User: The target is the ribonuclease P protein component from Actinomycetota.

Target sequence: MLPARHRLRAAKDFTTTTRAGARRSRGCVVVSGYLPAGATGPARVGLAIGKPVGNSVKRHAVSRRIRGVMASLVTDLPDGSLWVVRGLPGAAESATLAEDLRSAVAAVRGAL

Starting nanobody, numbered sequentially along the chain: EVQLVESGGGLVQAGGSLRLSCVASGISVEINALAWYRQPPGNERDWVATIHEDARHYADSVKGRFTVSRDNAKNTLYLQMNSLEPEDTATYYCWDDDNKIWGQGTLVTVSS

Modelled complex:
Amino acid sequence: MLPARHRLRAAKDFTTTTRAGARRSRGCVVVSGYLPAGATGPARVGLAIGKPVGNSVKRHAVSRRIRGVMASLVTDLPDGSLWVVRGLPGAAESATLAEDLRSAVAAVRGAL
Amino acid sequence: EVQLVESGGGLVQAGGSLRLSCVASGISVEINALAWYRQPPGNERDWVATIHEDARHYADSVKGRFTVSRDNAKNTLYLQMNSLEPEDTATYYCWDDDNKIWGQGTLVTVSS
Repeated sequence: MLPARHRLRAAKDFTTTTRAGARRSRGCVVVSGYLPAGATGPARVGLAIGKPVGNSVKRHAVSRRIRGVMASLVTDLPDGSLWVVRGLPGAAESATLAEDLRSAVAAVRGAL
Repeated sequence: EVQLVESGGGLVQAGGSLRLSCVASGISVEINALAWYRQPPGNERDWVATIHEDARHYADSVKGRFTVSRDNAKNTLYLQMNSLEPEDTATYYCWDDDNKIWGQGTLVTVSS
């Protein structure tokens, strides 16, 4: 579970992170990360899981898997950083989703 | 204007091979996250394969038989389909996940 203090909510923050941030993909996930100058507070994570991933049952399942992984990583991410995890077609069927997500986050963190 | 145009469909005997093409304009096949889907007669559209950067990911039903690739110079996405089975009969669609655009589709019929 990803606590509320670690959730990215504002639409503008999603856009800023995906446009200005470092971006890396692994398998069926794309991770964007952005560290605004002077930012404080906990790292925040948002999800972009759309209809190409599948029906609502599949999208919810993918979201739960991604939030579970991110909950284990988020305290190690830089304070003030913003993160967006996008699910690509095939995410619901991926047996390696968790490993791919961890690898993508590490790669983005290294680029910050 | 973003356009995706599929071609290469046709009638083929079981065990045969086809290569589908998806010629893109208004985007870069090198940069965008792209996928193949298929819609069997009377059924919903199913995900087949995804390509993004170095990543290739396949539905279990096609692993080992289908290969997704691209030619950056021709701005074209390919699906090489080997060892075709009657259940592979479908209209095949190219999908651009960045712009959320479908192609018009190309029909593949696999006869026994």

Every effect described rests on an assessment of a predicted complex, so structures and outcomes alike are computed, not measured.

Determine whether binding rises after T50V, E53A and D98E in the binder.

Expert: No, predicted binding falls sharply. In the starting design, T50 in CDR2 hydrogen bonds to the backbone of target P89, E53 hydrogen bonds to target S25, and D98 in CDR3 forms salt bridges with target R23 and R86. Valine and alanine lack polar side chains, while glutamate holds its charge farther out. The variant has no reliable placement, and the edits cannot be judged separately. The starting design remains the parent sequence.

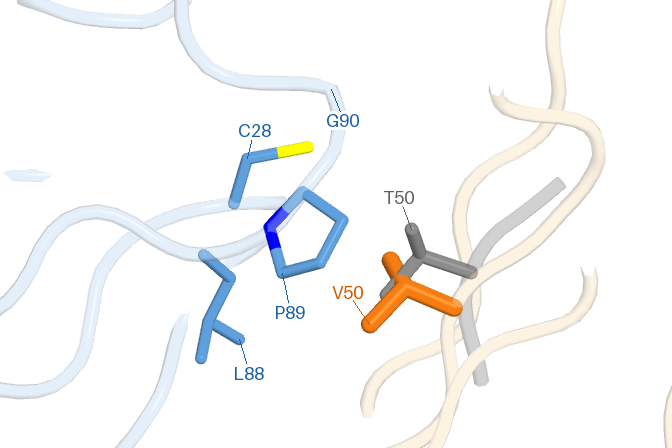
T50V near target L88, P89 and G90, with the old side chain gray, the new one orange and target residues blue. Throughout, dashed lines are the polar contacts of just the one model drawn; the description keeps to bonds found in a majority of the models.

User: Should I expect T50L, D97N and D98L to boost binding?

Expert: No, expect a steep decline. D97 in CDR3 meets target R86 through a salt bridge and a backbone hydrogen bond, and rests against target P89. These edits remove the charges at both 97 and 98 along with the T50 hydroxyl. Any of those losses could explain why the complex becomes uncertain.

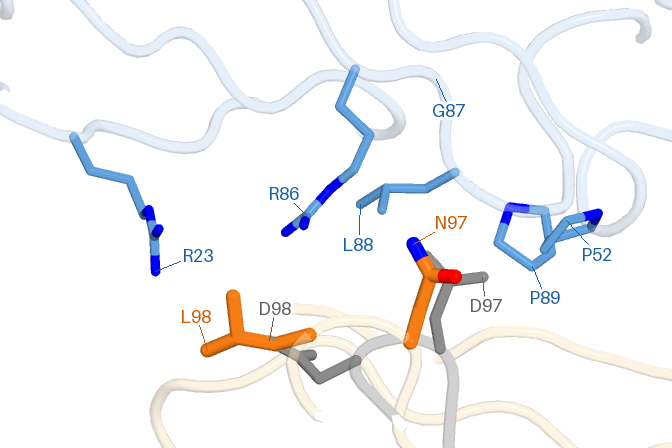
D97N and D98L near target R23, R86 and P89.

User: Could you tell me whether H52L makes this a weaker binder?

Expert: Not weaker, just about equivalent in the prediction. H52 in CDR2 hydrogen bonds to target S25 and lies against target L88, whereas leucine only grazes S25, V30 and L88. The hydrogen bond therefore seems dispensable. With no gain, the parent sequence keeps H52.

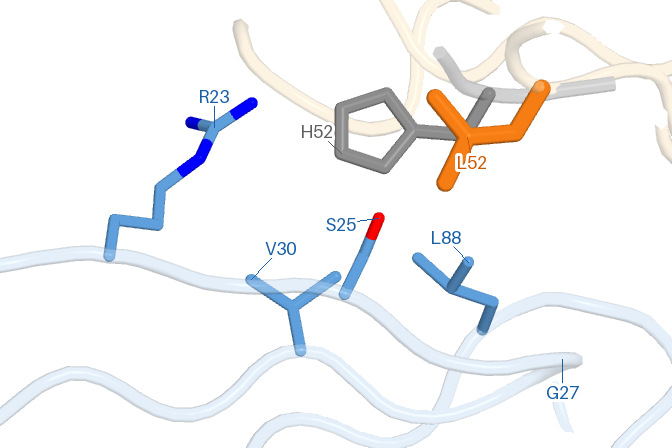
H52L near target S25, V30 and L88.

User: Determine whether binding rises after H57Q, D97I and D98Y.

Expert: No, computed binding drops a long way. H57 in CDR2 sits against target C28, and glutamine replaces its ring with a flexible amide. The other edits leave target R23 and R86 without their aspartate partners. Lost charge pairing is a plausible cause, but no dependable structure emerges and all three edits are dropped.

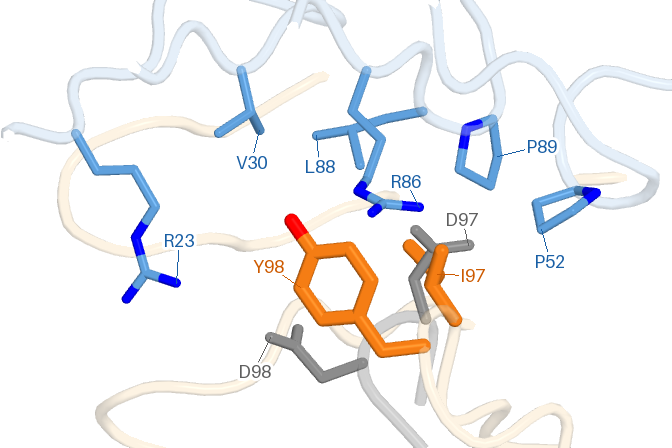
D97I and D98Y near target R23, R86 and P89.

User: Should I expect T50R to help?

Expert: No, expect a large decline. The compact threonine that bonds to the backbone of target P89 becomes a long, positively charged side chain, and the binder no longer docks convincingly. There is probably too little room for arginine here, though the lost hydroxyl could also matter. T50 stays.

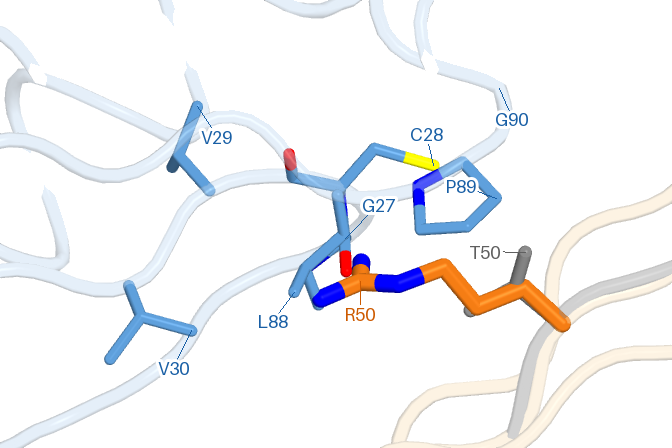
T50R, laid onto the earlier design's pose, near target L88, P89 and G90.

User: I wonder whether H57Y, W95Y and D98E weaken the binder.

Expert: Yes, it is predicted to be much weaker. Tyrosine enlarges the ring beside target C28 and shrinks the one at CDR3 position 95, where tryptophan covers target P52. Glutamate preserves the charge at 98 but lengthens its reach. Each swap looks conservative, yet together they leave the binding mode unresolved, with no single edit to blame.

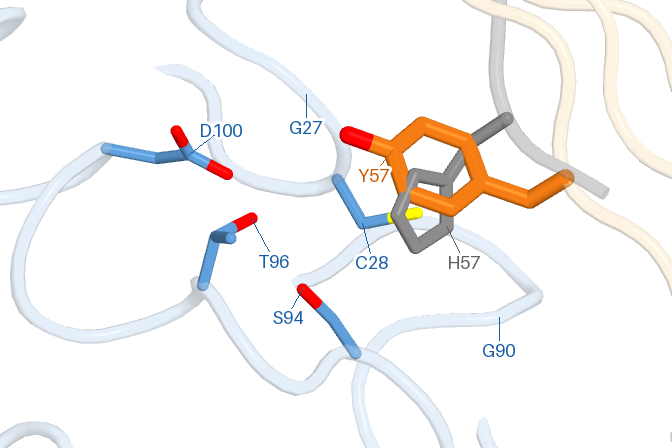
H57Y near target G27, C28 and G90.

User: Determine whether binding rises after D98W.

Expert: No, it falls heavily in the prediction. This edit alone replaces the carboxylate that pairs with target R23 and R86, and the modelled complex loses definition. A bulky, neutral ring apparently cannot stand in for a small acid at these arginines, so D98 stays.

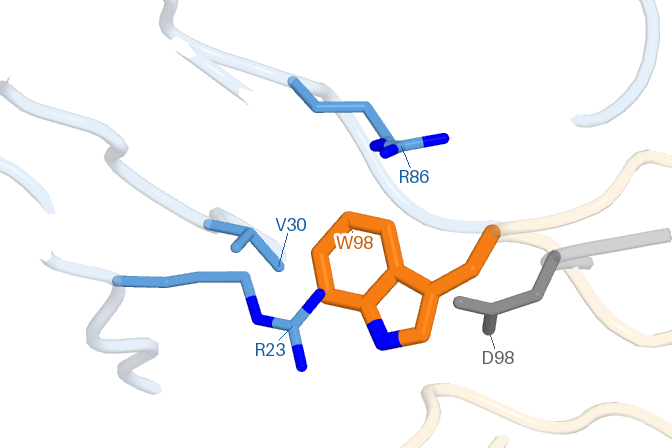
D98W near target R23, V30 and R86.

User: Should I expect H57I to boost binding?

Expert: Yes, a boost is likely. Isoleucine lies against target C28 just as histidine does. A branched hydrocarbon may suit that cysteine in this setting, but the unchanged contact does not really explain the gain. The I57 variant becomes the parent sequence.

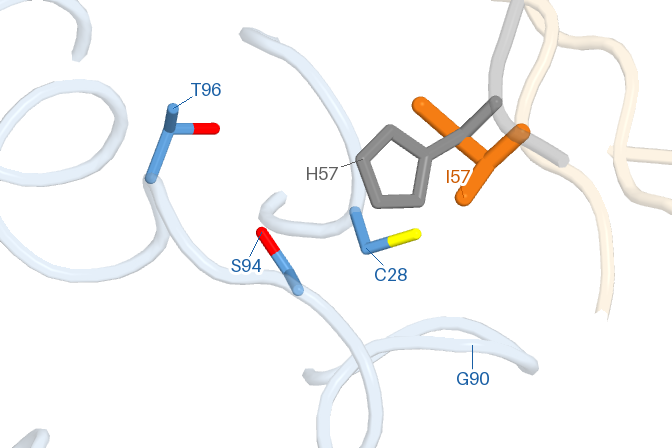
H57I near target C28, G90 and S94.

User: Would A33L, I57T and D97S make this a weaker binder?

Expert: Yes, a far weaker one by prediction. A33 in CDR1 tucks against target L88, where leucine needs more space. Threonine reduces the nonpolar surface offered to target C28, and serine cannot form a salt bridge with target R86. The variant's position is too uncertain to separate these effects, and the parent sequence stands.

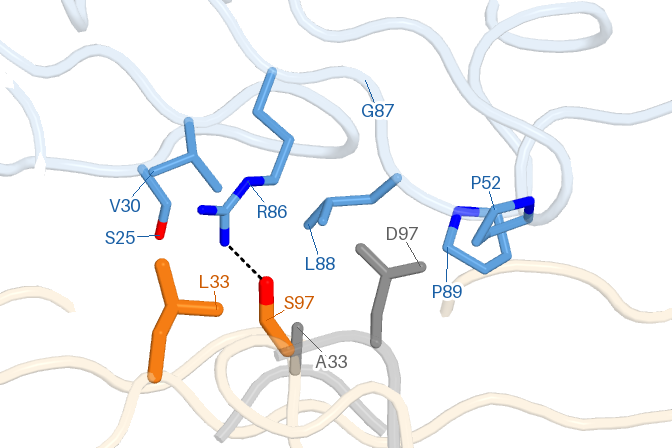
D97S and A33L near target R86, L88 and P89.

User: Determine whether binding rises after H52L, E53S and A55F.

Expert: Yes, predicted binding rises. Both hydrogen bonds to target S25 disappear: L52 only brushes the target, and S53 makes no lasting contact. A55 touches only target G27, while F55 spreads across G27 and C28. Binder I57 also gains contact with target S94.

Broader nonpolar coverage of this target loop is a reasonable explanation, especially as H52L alone is neutral in the earlier background. Still, nothing separates A55F from the other edits. All three enter the parent sequence.

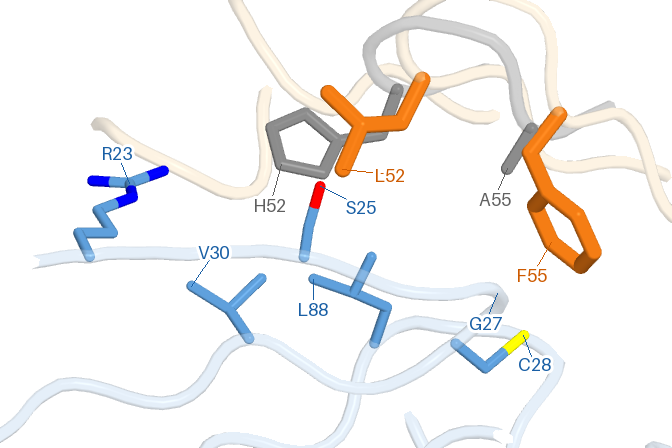
H52L and A55F near target S25, G27, C28 and L88.

User: Should I expect a boost from D98N?

Expert: No, expect a large decline. Asparagine is nearly the same size as aspartate and still hydrogen bonds to target R86, but the salt bridges to R23 and R86 are gone. Together with D98W, this suggests that the negative charge itself matters and that a similar shape is not enough. D98 is retained.

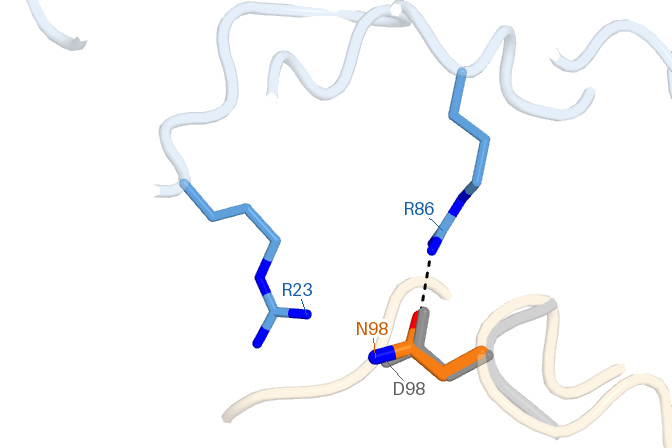
D98N near target R23 and R86.

User: Can you tell me whether I57H weakens the binder?

Expert: Not weaker; it is predicted to be stronger, in fact. In the parent sequence, I57 touches target C28, E93 and S94. Histidine keeps C28, trades the other two for target G90, and hydrogen bonds to the G90 backbone.

The starting design has the same histidine without that bond, so the edits at 52, 53 and 55 may let it sit differently. The preferred residue at a position can depend on its neighbours. H57 returns to the parent sequence.

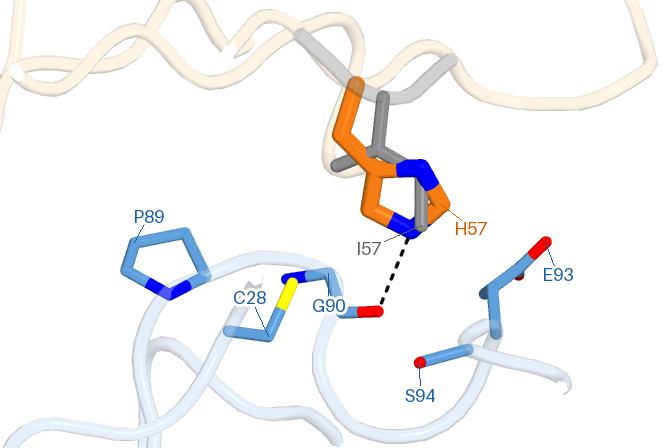
I57H near target C28, G90, E93 and S94.

User: Determine whether binding rises after L52I, F55M and D97P.

Expert: No, modelled binding falls steeply. Isoleucine alters a marginal contact, and methionine replaces the ring on target G27 and C28. Proline removes the charge facing target R86 and also constrains the CDR3 backbone, which bonds to that same arginine. D97P is thus a natural suspect, but it is not isolated and no trustworthy complex results.

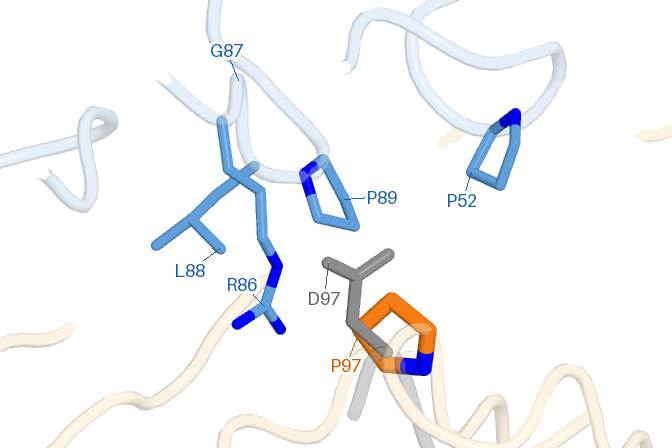
D97P, laid onto the earlier design's pose, near target R86, L88 and P89.

User: Should I expect H57G to improve binding?

Expert: No, expect a decline. Glycine has no persistent contact with the target, so the packing on target C28 and G90 goes, as does the hydrogen bond to G90. Position 57 appears to need a side chain that reaches the target, as histidine and isoleucine both do. H57 stays.

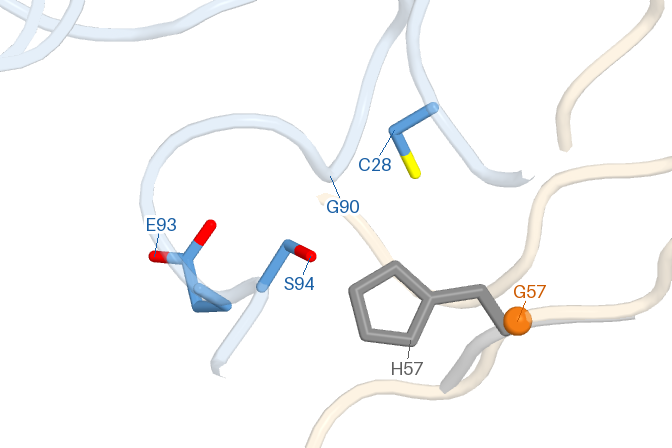
H57G near target C28 and G90.

User: I wonder whether L52F, F55N and D97I make a weaker binder.

Expert: Yes, much weaker according to the prediction. Phenylalanine adds bulk near target S25, V30 and L88, asparagine puts a small polar group where a ring covers target G27 and C28, and isoleucine removes an acid from target R86. The docking is unreliable, so the share of each edit is unknown. None is kept.

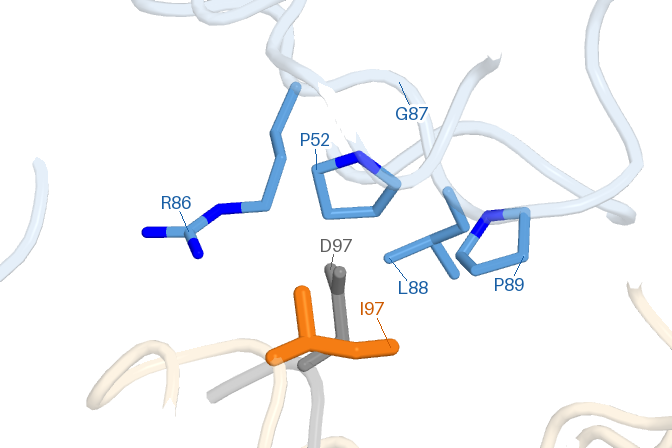
D97I near target P52, R86 and P89.

User: Determine whether binding rises after D97K.

Expert: No, computed binding falls markedly. Lysine turns the salt bridge partner of target R86 into a like charge, with binder K100 already close to that arginine. No clear binding mode remains. Lost attraction, repulsion and added length may all contribute, and the result fits the poor showing of every combination that replaces D97.

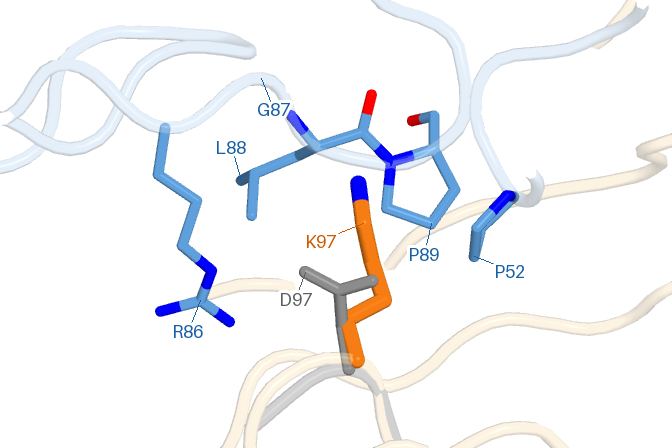
D97K, laid onto the earlier design's pose, near target R86, L88 and P89.

User: Should I expect A33N to boost binding?

Expert: No, expect a large decline. The methyl group of A33 meets the nonpolar side chain of target L88, while asparagine is bigger and needs hydrogen bond partners. The variant cannot be placed with confidence. Crowding or a buried polar group could be responsible, and crowding would also fit the earlier step containing A33L. A33 stays.

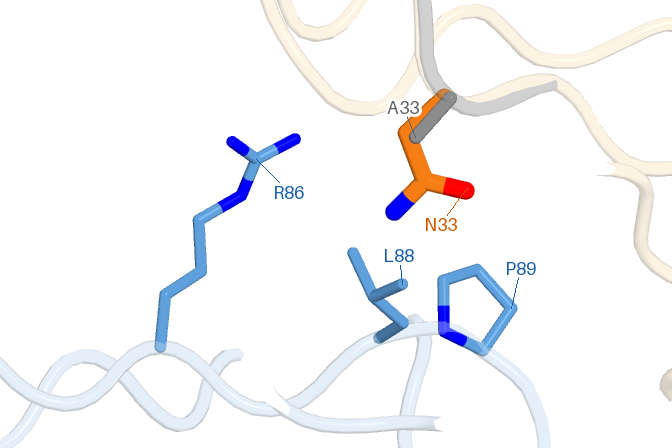
A33N, laid onto the earlier design's pose, near target R86, L88 and P89.

User: Which design comes out best overall?

Expert: The parent sequence carrying H52L, E53S and A55F, with histidine restored at 57. It is predicted to bind far better than the starting design, and its interface is modelled with confidence.

Final sequence: EVQLVESGGGLVQAGGSLRLSCVASGISVEINALAWYRQPPGNERDWVATILSDFRHYADSVKGRFTVSRDNAKNTLYLQMNSLEPEDTATYYCWDDDNKIWGQGTLVTVSS

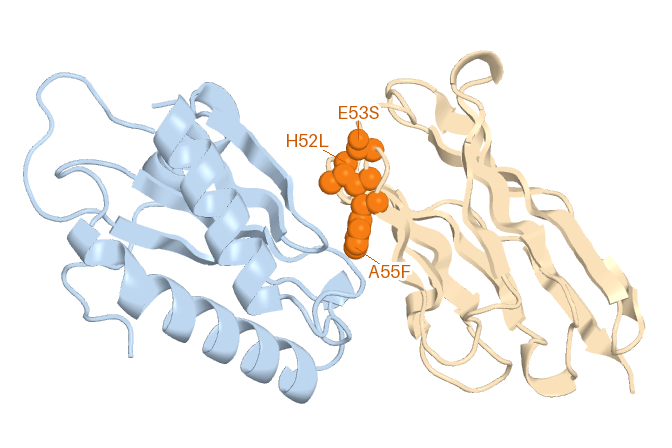
The whole final complex, with the target pale blue, the binder pale orange and side chains that differ from the start as orange spheres.

User: What does this target want from a binder?

Expert: The predictions favor aspartates at binder positions 97 and 98, with both pairing with target R86 and D98 also reaching target R23. They favor small side chains at target L88 and P89: A33 and A35 for close packing, and T50 for a backbone hydrogen bond.

Aromatic residues surround that centre. Framework Y37 touches target P52 and P89 and bonds to the P52 backbone, framework W47 covers target P89, G90 and E93, and W95 lies on target P52. These three are never edited alone, so the case for them rests on their contacts, as it does for A35.

CDR2 offers the room to improve. The favored combination puts F55 over target G27 and C28, with H57 touching C28 and bonding to the backbone of target G90. The hydrogen bonds from binder positions 52 and 53 to target S25 appear expendable.

The predictions argue against removing the charge at 98, reversing it at 97, placing arginine at 50 or asparagine at 33, and stripping the side chain from 57.